# Substitutions in a minibinder against a Romboutsia HTH domain-containing protein

The starting design is a 70-residue, three-helix minibinder with no reliably predicted placement on its target, an HTH domain-containing protein from Romboutsia.

Target sequence: MIDDERFLFKKDEEIAISFLEKLYYFIEEYKFSLETISRLTRIDLKKLNEFYYNSGKLHYDELSLIKKVVVLPFENVFEIAEHNYVHVIEIQKELNNLKKLNSLKGELS

Starting design: NNLSDSEIELYILAAERVLRRRYGIEGFPPLLRDIAVDSVQNAAESEEDEDDAQRYILRVLNFDVAFAAQ

The two are predicted to dock like this:
Amino acid sequence: MIDDERFLFKKDEEIAISFLEKLYYFIEEYKFSLETISRLTRIDLKKLNEFYYNSGKLHYDELSLIKKVVVLPFENVFEIAEHNYVHVIEIQKELNNLKKLNSLKGELS
Amino acid sequence: NNLSDSEIELYILAAERVLRRRYGIEGFPPLLRDIAVDSVQNAAESEEDEDDAQRYILRVLNFDVAFAAQ
């Protein structure tokens, strides 16, 4: 019978591997910079660079923090962003309105 | 693609208008606003085609709006 504690031992390592794969995907596909992750997590940027590029290690607390602050919120936002064209369309409309206002100000000035 | 500071600001202001109208939020919190500025610049720099850069910037801003609204 699987115990939560035994599951956490084995699952923590398996979750860490799956989490790293998701983290690398987000960095490469959504262009999250390591600087952005450092700002969100307050983990030293030099340490994140060593982790990402040079097989450096992060403490479990740091990995947990990246998971809590970056990966999990992004996954939740991804379901909301399945309505991407709702916010995209609205942002584009506001951008066009702001451009019109700037153009009118230029003409009136 | 390199955006001027004023072009980046226009994108941020557009996103903040959506936050205000849709969610009643006056704007990005200061730390998130700084991060949104960097991500718009990074998205623009990663794409050579202007139309692709704009689509990518809007995708990034959609994420930033949804995150701020959480």

All structures and changes in binding here are computed predictions, not measurements. Each round alters the template, the best design so far, and only an improvement replaces it. Target residues are always marked as such; all others are the binder's.

## Round 1: L to F at position 31, N to L at position 42

Both residues lie in helix 2, with no assignable contacts. How is binding affected?

Result: Negatively, in the prediction. The variant also lacks a reliable placement, so contacts cannot explain the loss.

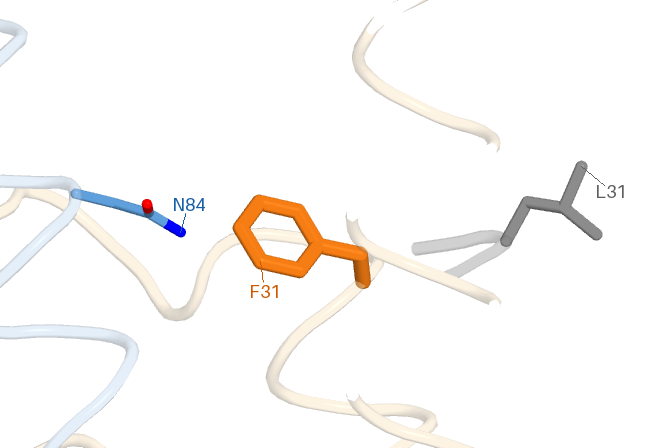
L to F at position 31 near target N84, with the old binder laid onto the new pose (old side chain gray, new orange, target blue). Here and below, any dashes link polar atoms that lie close in one sampled model; the text follows the consensus of the predictions, so the two can differ.

## Round 2: F to W at position 67

F67, in helix 3, has no assignable partners. Does this substitution make a worse binder?

Result: No, it is predicted to bind better, and becomes the template. The binder now has a defined position, with W67 against target F32 and F74. The larger ring probably anchors it on this aromatic patch.

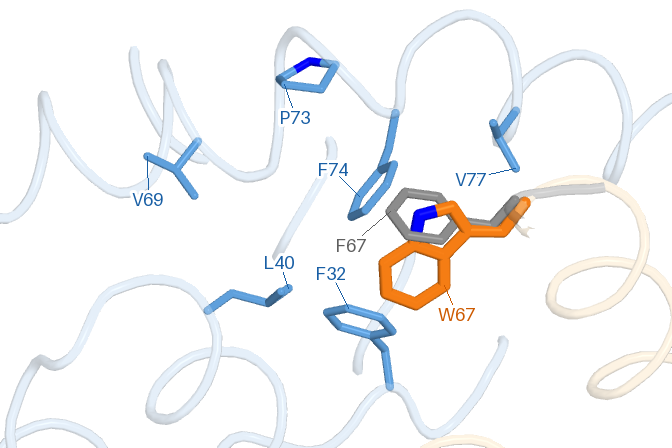
F to W at position 67, with target F32, L40, F74 and V77.

## Round 3: N to H at position 42

N42 rests against target K31. After the substitution, does the binder bind more or less avidly?

Result: Less avidly, the prediction suggests. Its placement becomes uncertain, perhaps because a ring fits beside target K31 less well than a compact amide.

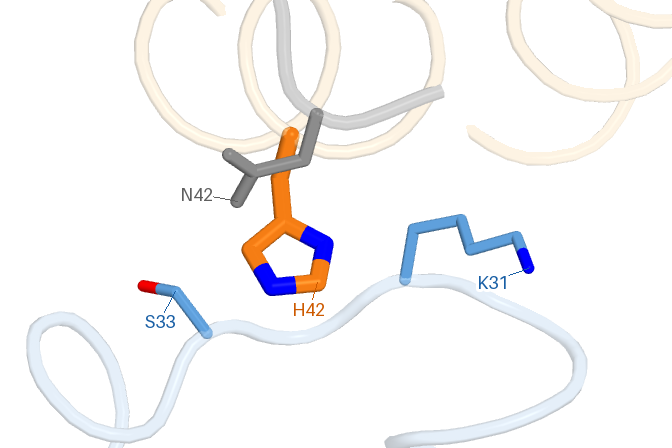
N to H at position 42, with target K31 and S33.

## Round 4: V to E at position 18, V to R at position 65

V18 (helix 1) touches target E90 and I91; V65 (helix 3) touches target H87. Does the pair compromise binding?

Result: Yes, predicted binding suffers greatly, and no clear arrangement remains. Both substitutions put charge into packed sites, and E18 may repel target E90, but neither is tested alone.

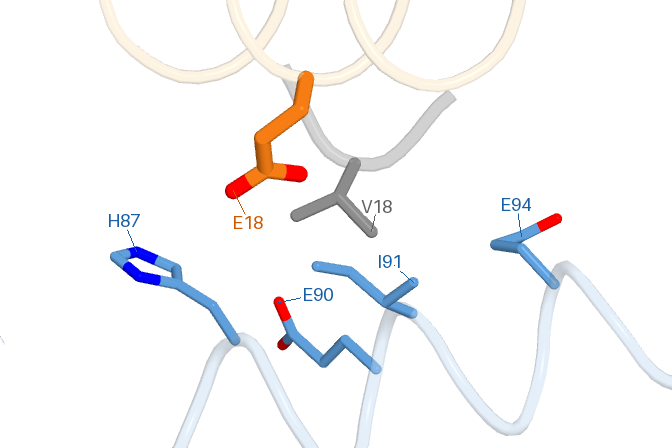
V to E at position 18, overlaid on the template's pose, with target E90 and I91.

## Round 5: I to T at position 35

I35, in helix 2, lies against target T36. True or false: this substitution costs some binding.

Result: True, much predicted binding is lost, along with a definite placement. Threonine is smaller and polar, and probably supplies too little hydrophobic surface.

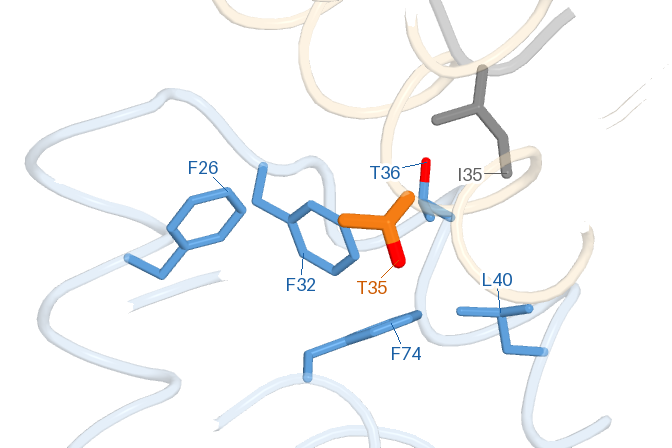
I to T at position 35, overlaid on the template's pose, with target F32 and T36.

## Round 6: L to A at position 58

L58, in helix 3, meets target V88, I91 and Q92. How is binding affected?

Result: Very negatively, as modelled. The binder no longer settles, likely because alanine's methyl group cannot span the surface leucine covers.

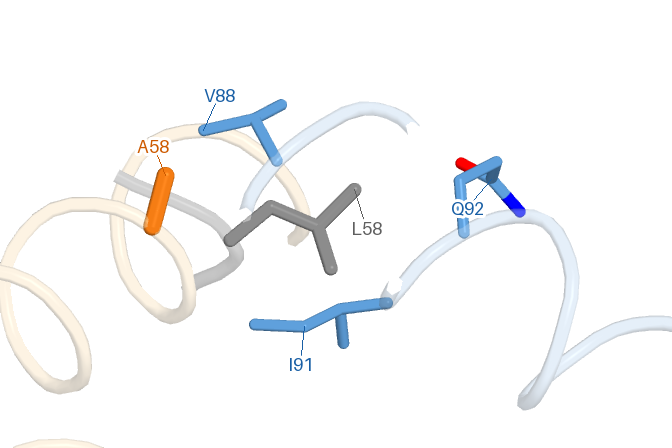
L to A at position 58, overlaid on the template's pose, with target V88, I91 and Q92.

## Round 7: R to L at position 22

R22, in helix 1, touches target V86 and forms a salt bridge with target E90. Is the variant a worse binder?

Result: Yes, it is predicted to bind far worse, with no dependable placement. Leucine cannot pair with a carboxylate, which suggests the bridge matters.

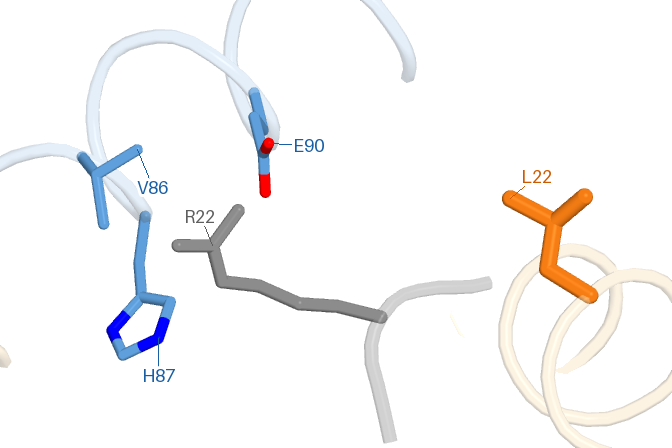
R to L at position 22, overlaid on the template's pose, with target V86 and E90.

## Round 8: S to E at position 6, L to E at position 31, W to F at position 67

S6 (helix 1) has no steady partner, L31 grazes target R39 and L40, and W67 meets target F32 and F74. Does the variant bind more or less avidly?

Result: Far less avidly, by prediction, and its position is unresolved. Reversing round 2 plausibly contributes, though the glutamates may also hurt.

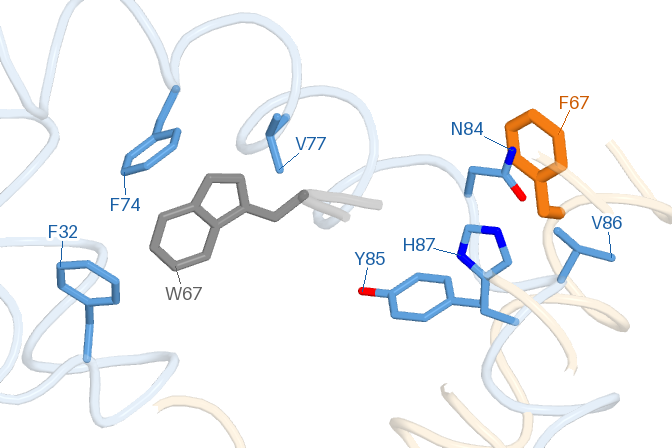
W to F at position 67, overlaid on the template's pose, with target F32, F74 and V77.

## Round 9: L to F at position 61

L61, in helix 3, leans on target I91. Does the substitution compromise binding?

Result: Yes, computed binding falls sharply, leaving no trustworthy placement. Both side chains are hydrophobic, so the ring's size or shape is the likely problem.

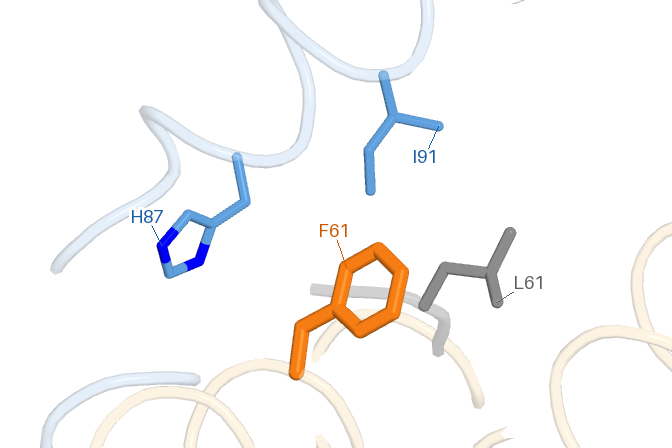
L to F at position 61, overlaid on the template's pose, with target H87 and I91.

## Round 10: Y to H at position 23, A to I at position 66

Y23 (helix 1) lies against target H87 and hydrogen-bonds to it; A66 (helix 3) just reaches target V77, I80 and H87. True or false: the pair costs some binding.

Result: False; predicted binding gains greatly, and both substitutions enter the template. H23 keeps the hydrogen bond, while I66 nestles against target V77, I80 and A81. Filling that hydrophobic space may explain the gain, though neither substitution is isolated.

Elsewhere, V18 reaches target H87, F63 reaches target F78, and D38 hydrogen-bonds to target S33. N62 loses its hydrogen bond to the target A81 backbone, and Q70 its packing against target V77.

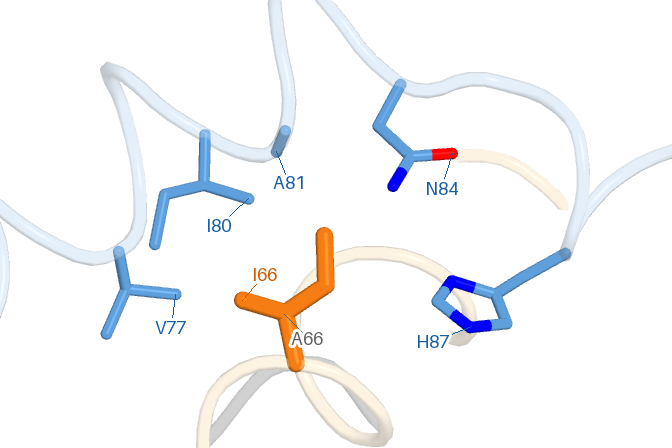
A to I at position 66, with target V77, I80 and A81.

## Round 11: R to Y at position 59

R59, in helix 3, forms salt bridges with target E29 and E82. How is binding affected?

Result: Very negatively, in the prediction, and the placement dissolves. Neutral tyrosine presumably suits this acidic patch poorly.

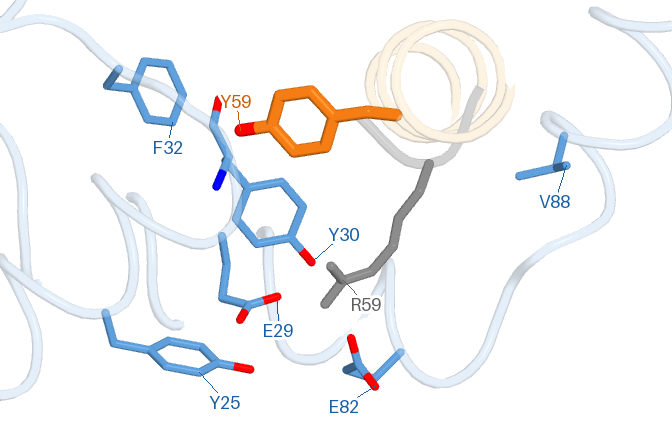
R to Y at position 59, overlaid on the template's pose, with target E29 and E82.

## Round 12: A to K at position 14, A to G at position 15, H to E at position 23

Along helix 1, A14 touches target E94 and L95, A15 touches target I91, and H23 hydrogen-bonds to target H87. Is the variant a worse binder?

Result: Yes, it is expected to bind far worse, and cannot be placed reliably. Lysine may crowd the interface and glycine may loosen the helix, but the three effects cannot be separated.

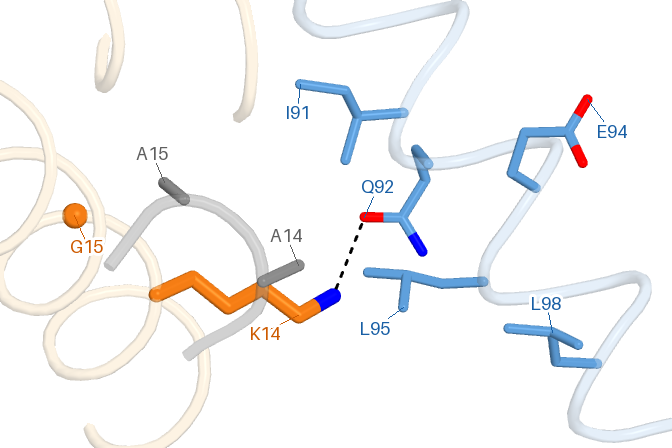
A to K at position 14 and A to G at position 15, with target I91, E94 and L95.

## Round 13: A to D at position 43, Q to L at position 54, R to M at position 59

A43 (helix 2) skims target K31, Q54 (helix 3) skims target Q92 and L95, and R59 pairs with target E29 and E82. Does the variant bind more or less avidly?

Result: Far less avidly, as modelled, with no settled position. As in round 11, losing the positive charge is a plausible cause, though not isolated here.

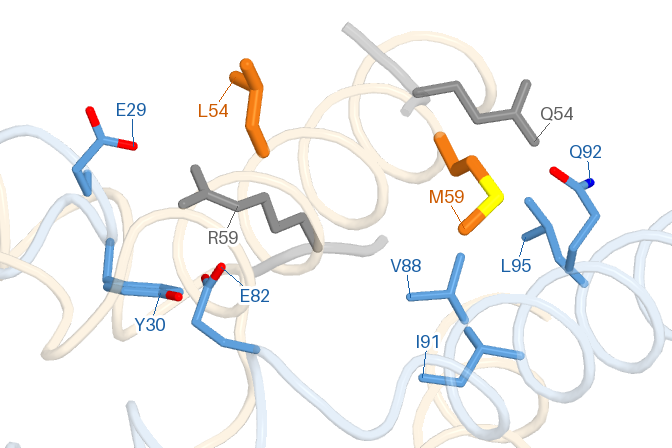
R to M at position 59 and Q to L at position 54, overlaid on the template's pose, with target E29, E82 and Q92.

## Round 14: I to K at position 35

I35 now contacts target F32 and T36. Does lysine compromise binding?

Result: Yes, predicted binding drops steeply and the placement is lost. Together with round 5, this suggests the site needs a nonpolar side chain.

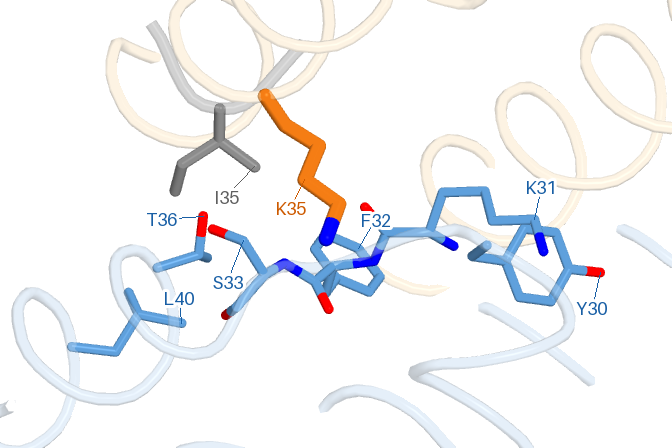
I to K at position 35, overlaid on the template's pose, with target F32 and T36.

## Round 15: L to Y at position 31, W to M at position 67, Q to F at position 70

L31 meets target R39, and W67 covers target F32, L40, F74 and V77. Q70, in the terminal loop, brushes target V77 and I80. True or false: these substitutions cost some binding.

Result: True, much computed binding is lost. Y31 only grazes target L40, while M67 loses that residue but keeps its other partners. D34 loses its salt bridge to target R39, and F63 its contact with target F74. F70 against target I80 and a new hydrogen bond from D38 to target T36 apparently cannot compensate. Removing tryptophan's broad ring may contribute, though it is not tested alone.

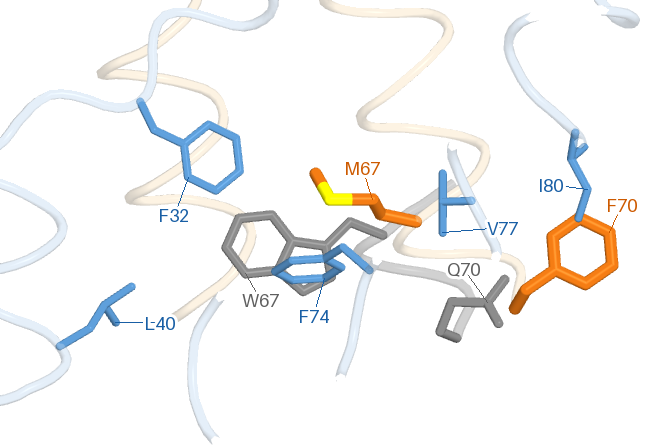
W to M at position 67 and Q to F at position 70, with target F32, F74 and I80.

## Round 16: S to N at position 39

S39, in helix 2, hydrogen-bonds to the backbone of target K31. How is binding affected?

Result: Positively, by prediction, so N39 joins the template. It trades that bond for contact with target F32, perhaps because its longer side chain fills the space better.

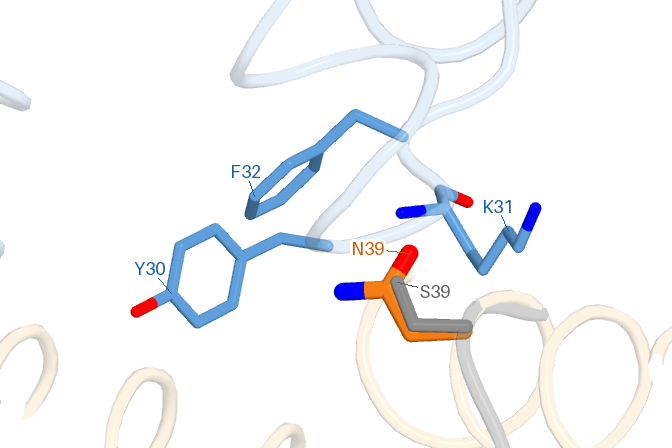
S to N at position 39, with target Y30, K31 and F32.

## Round 17: F to Y at position 63

F63, in helix 3, sits among target Y30, F32, F74, V77 and F78. Is the variant a worse binder?

Result: Yes, it is predicted to bind far worse, with no clear placement. This hydrophobic pocket probably lacks room or a partner for the added hydroxyl.

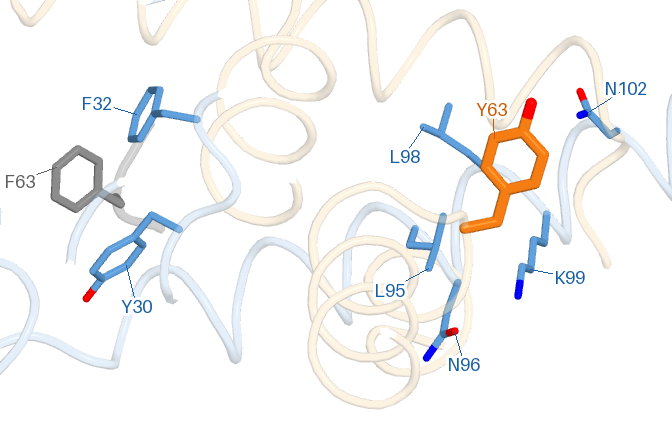
F to Y at position 63, overlaid on the template's pose, with target Y30 and F32.

## Round 18: D to E at position 34, R to K at position 59, D to L at position 64

D34 (helix 2) pairs with target R39. R59 bridges target E29 and E82 and touches target Y30, while D64 (helix 3) grazes target F32. Does the variant bind more or less avidly?

Result: More avidly, the prediction suggests, and all three enter the template. E34 keeps its salt bridge, K59 retains target E29 and Y30 but not E82, and L64 settles against target F32. N39 gains a hydrogen bond to the target Y30 backbone, while N62 loses packing against target H87. Replacing a charge with leucine beside an aromatic ring may help, but no substitution can be credited alone.

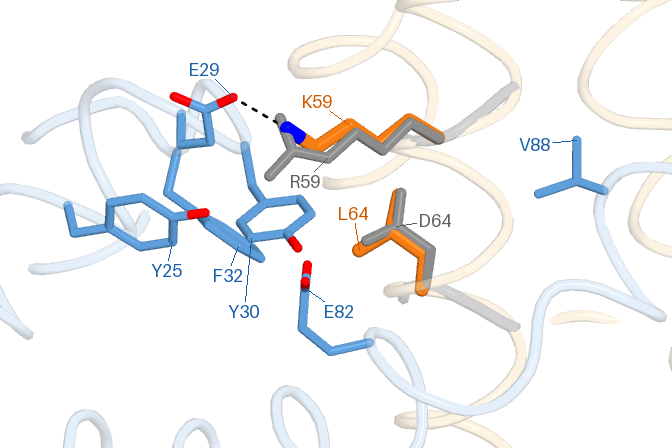
R to K at position 59 and D to L at position 64, with target E29, Y30 and F32.

## Round 19: F to M at position 63

F63 now contacts target F26, Y30, F32, F74, V77 and F78. Does methionine compromise binding?

Result: Yes, modelled binding is much weaker. M63 gains target A81 but loses target F26, F74 and F78. L64 leaves target F32 and W67 leaves target L40, although N62 again lies against target H87. A flexible chain seems unable to fill the pocket as a flat ring does.

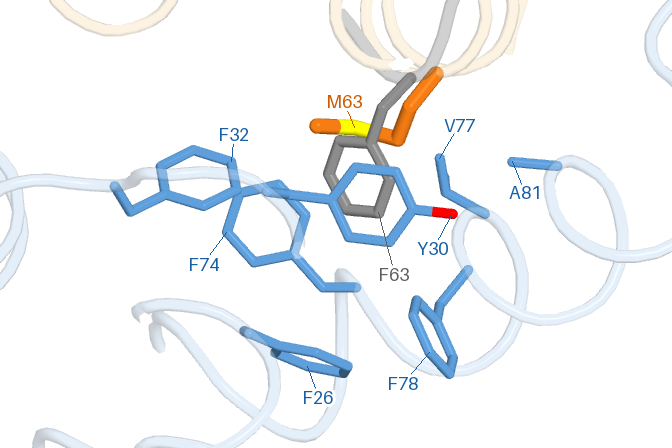
F to M at position 63, with target F26, F74 and F78.

## The final design

The best design is the round 18 template, predicted to bind far better than the start, with a well-defined interface. It carries H23, E34, N39, K59, L64, I66 and W67.

Final sequence: NNLSDSEIELYILAAERVLRRRHGIEGFPPLLREIAVDNVQNAAESEEDEDDAQRYILKVLNFLVIWAAQ

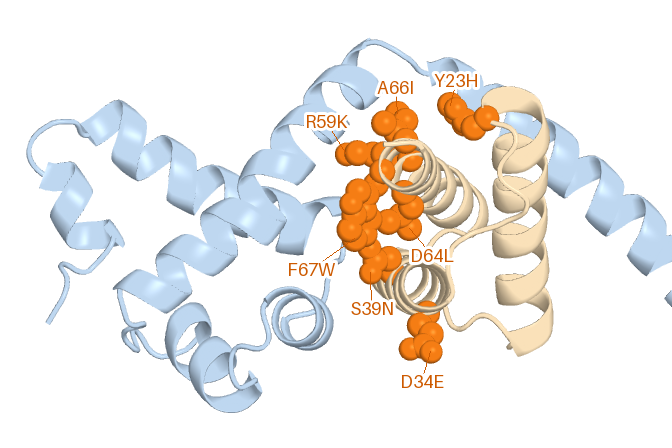
The final complex, target pale blue and binder pale orange, with side chains that differ from the start as orange spheres.

## What this target wants from a binder

The predictions favor a hydrophobic core on helix 3: phenylalanine at 63 in the target's aromatic pocket, and tryptophan at 67 against target F32 and F74. I66 and L64 extend that surface, though each arrives with other substitutions. Aliphatic side chains suit the flanks, with I35 against target F32 and T36, and L58, L61 and probably V18 around target I91.

At the edges, the predictions favor complementary charges: arginine at 22 for target E90 and a positive residue at 59 for target E29. The modelled interface also pairs E34 with target R39, and R17 and R21 with target E94. Asparagines at 39 and 42 suit the backbone of target Y30 and K31, and H23 hydrogen-bonds to target H87.

The predictions argue against putting polar or charged groups into packed hydrophobic sites, shrinking residues 58 or 67, placing a ring at 61, and removing the positive charge at 22 or 59. At position 63, even tyrosine and methionine are poor replacements for phenylalanine.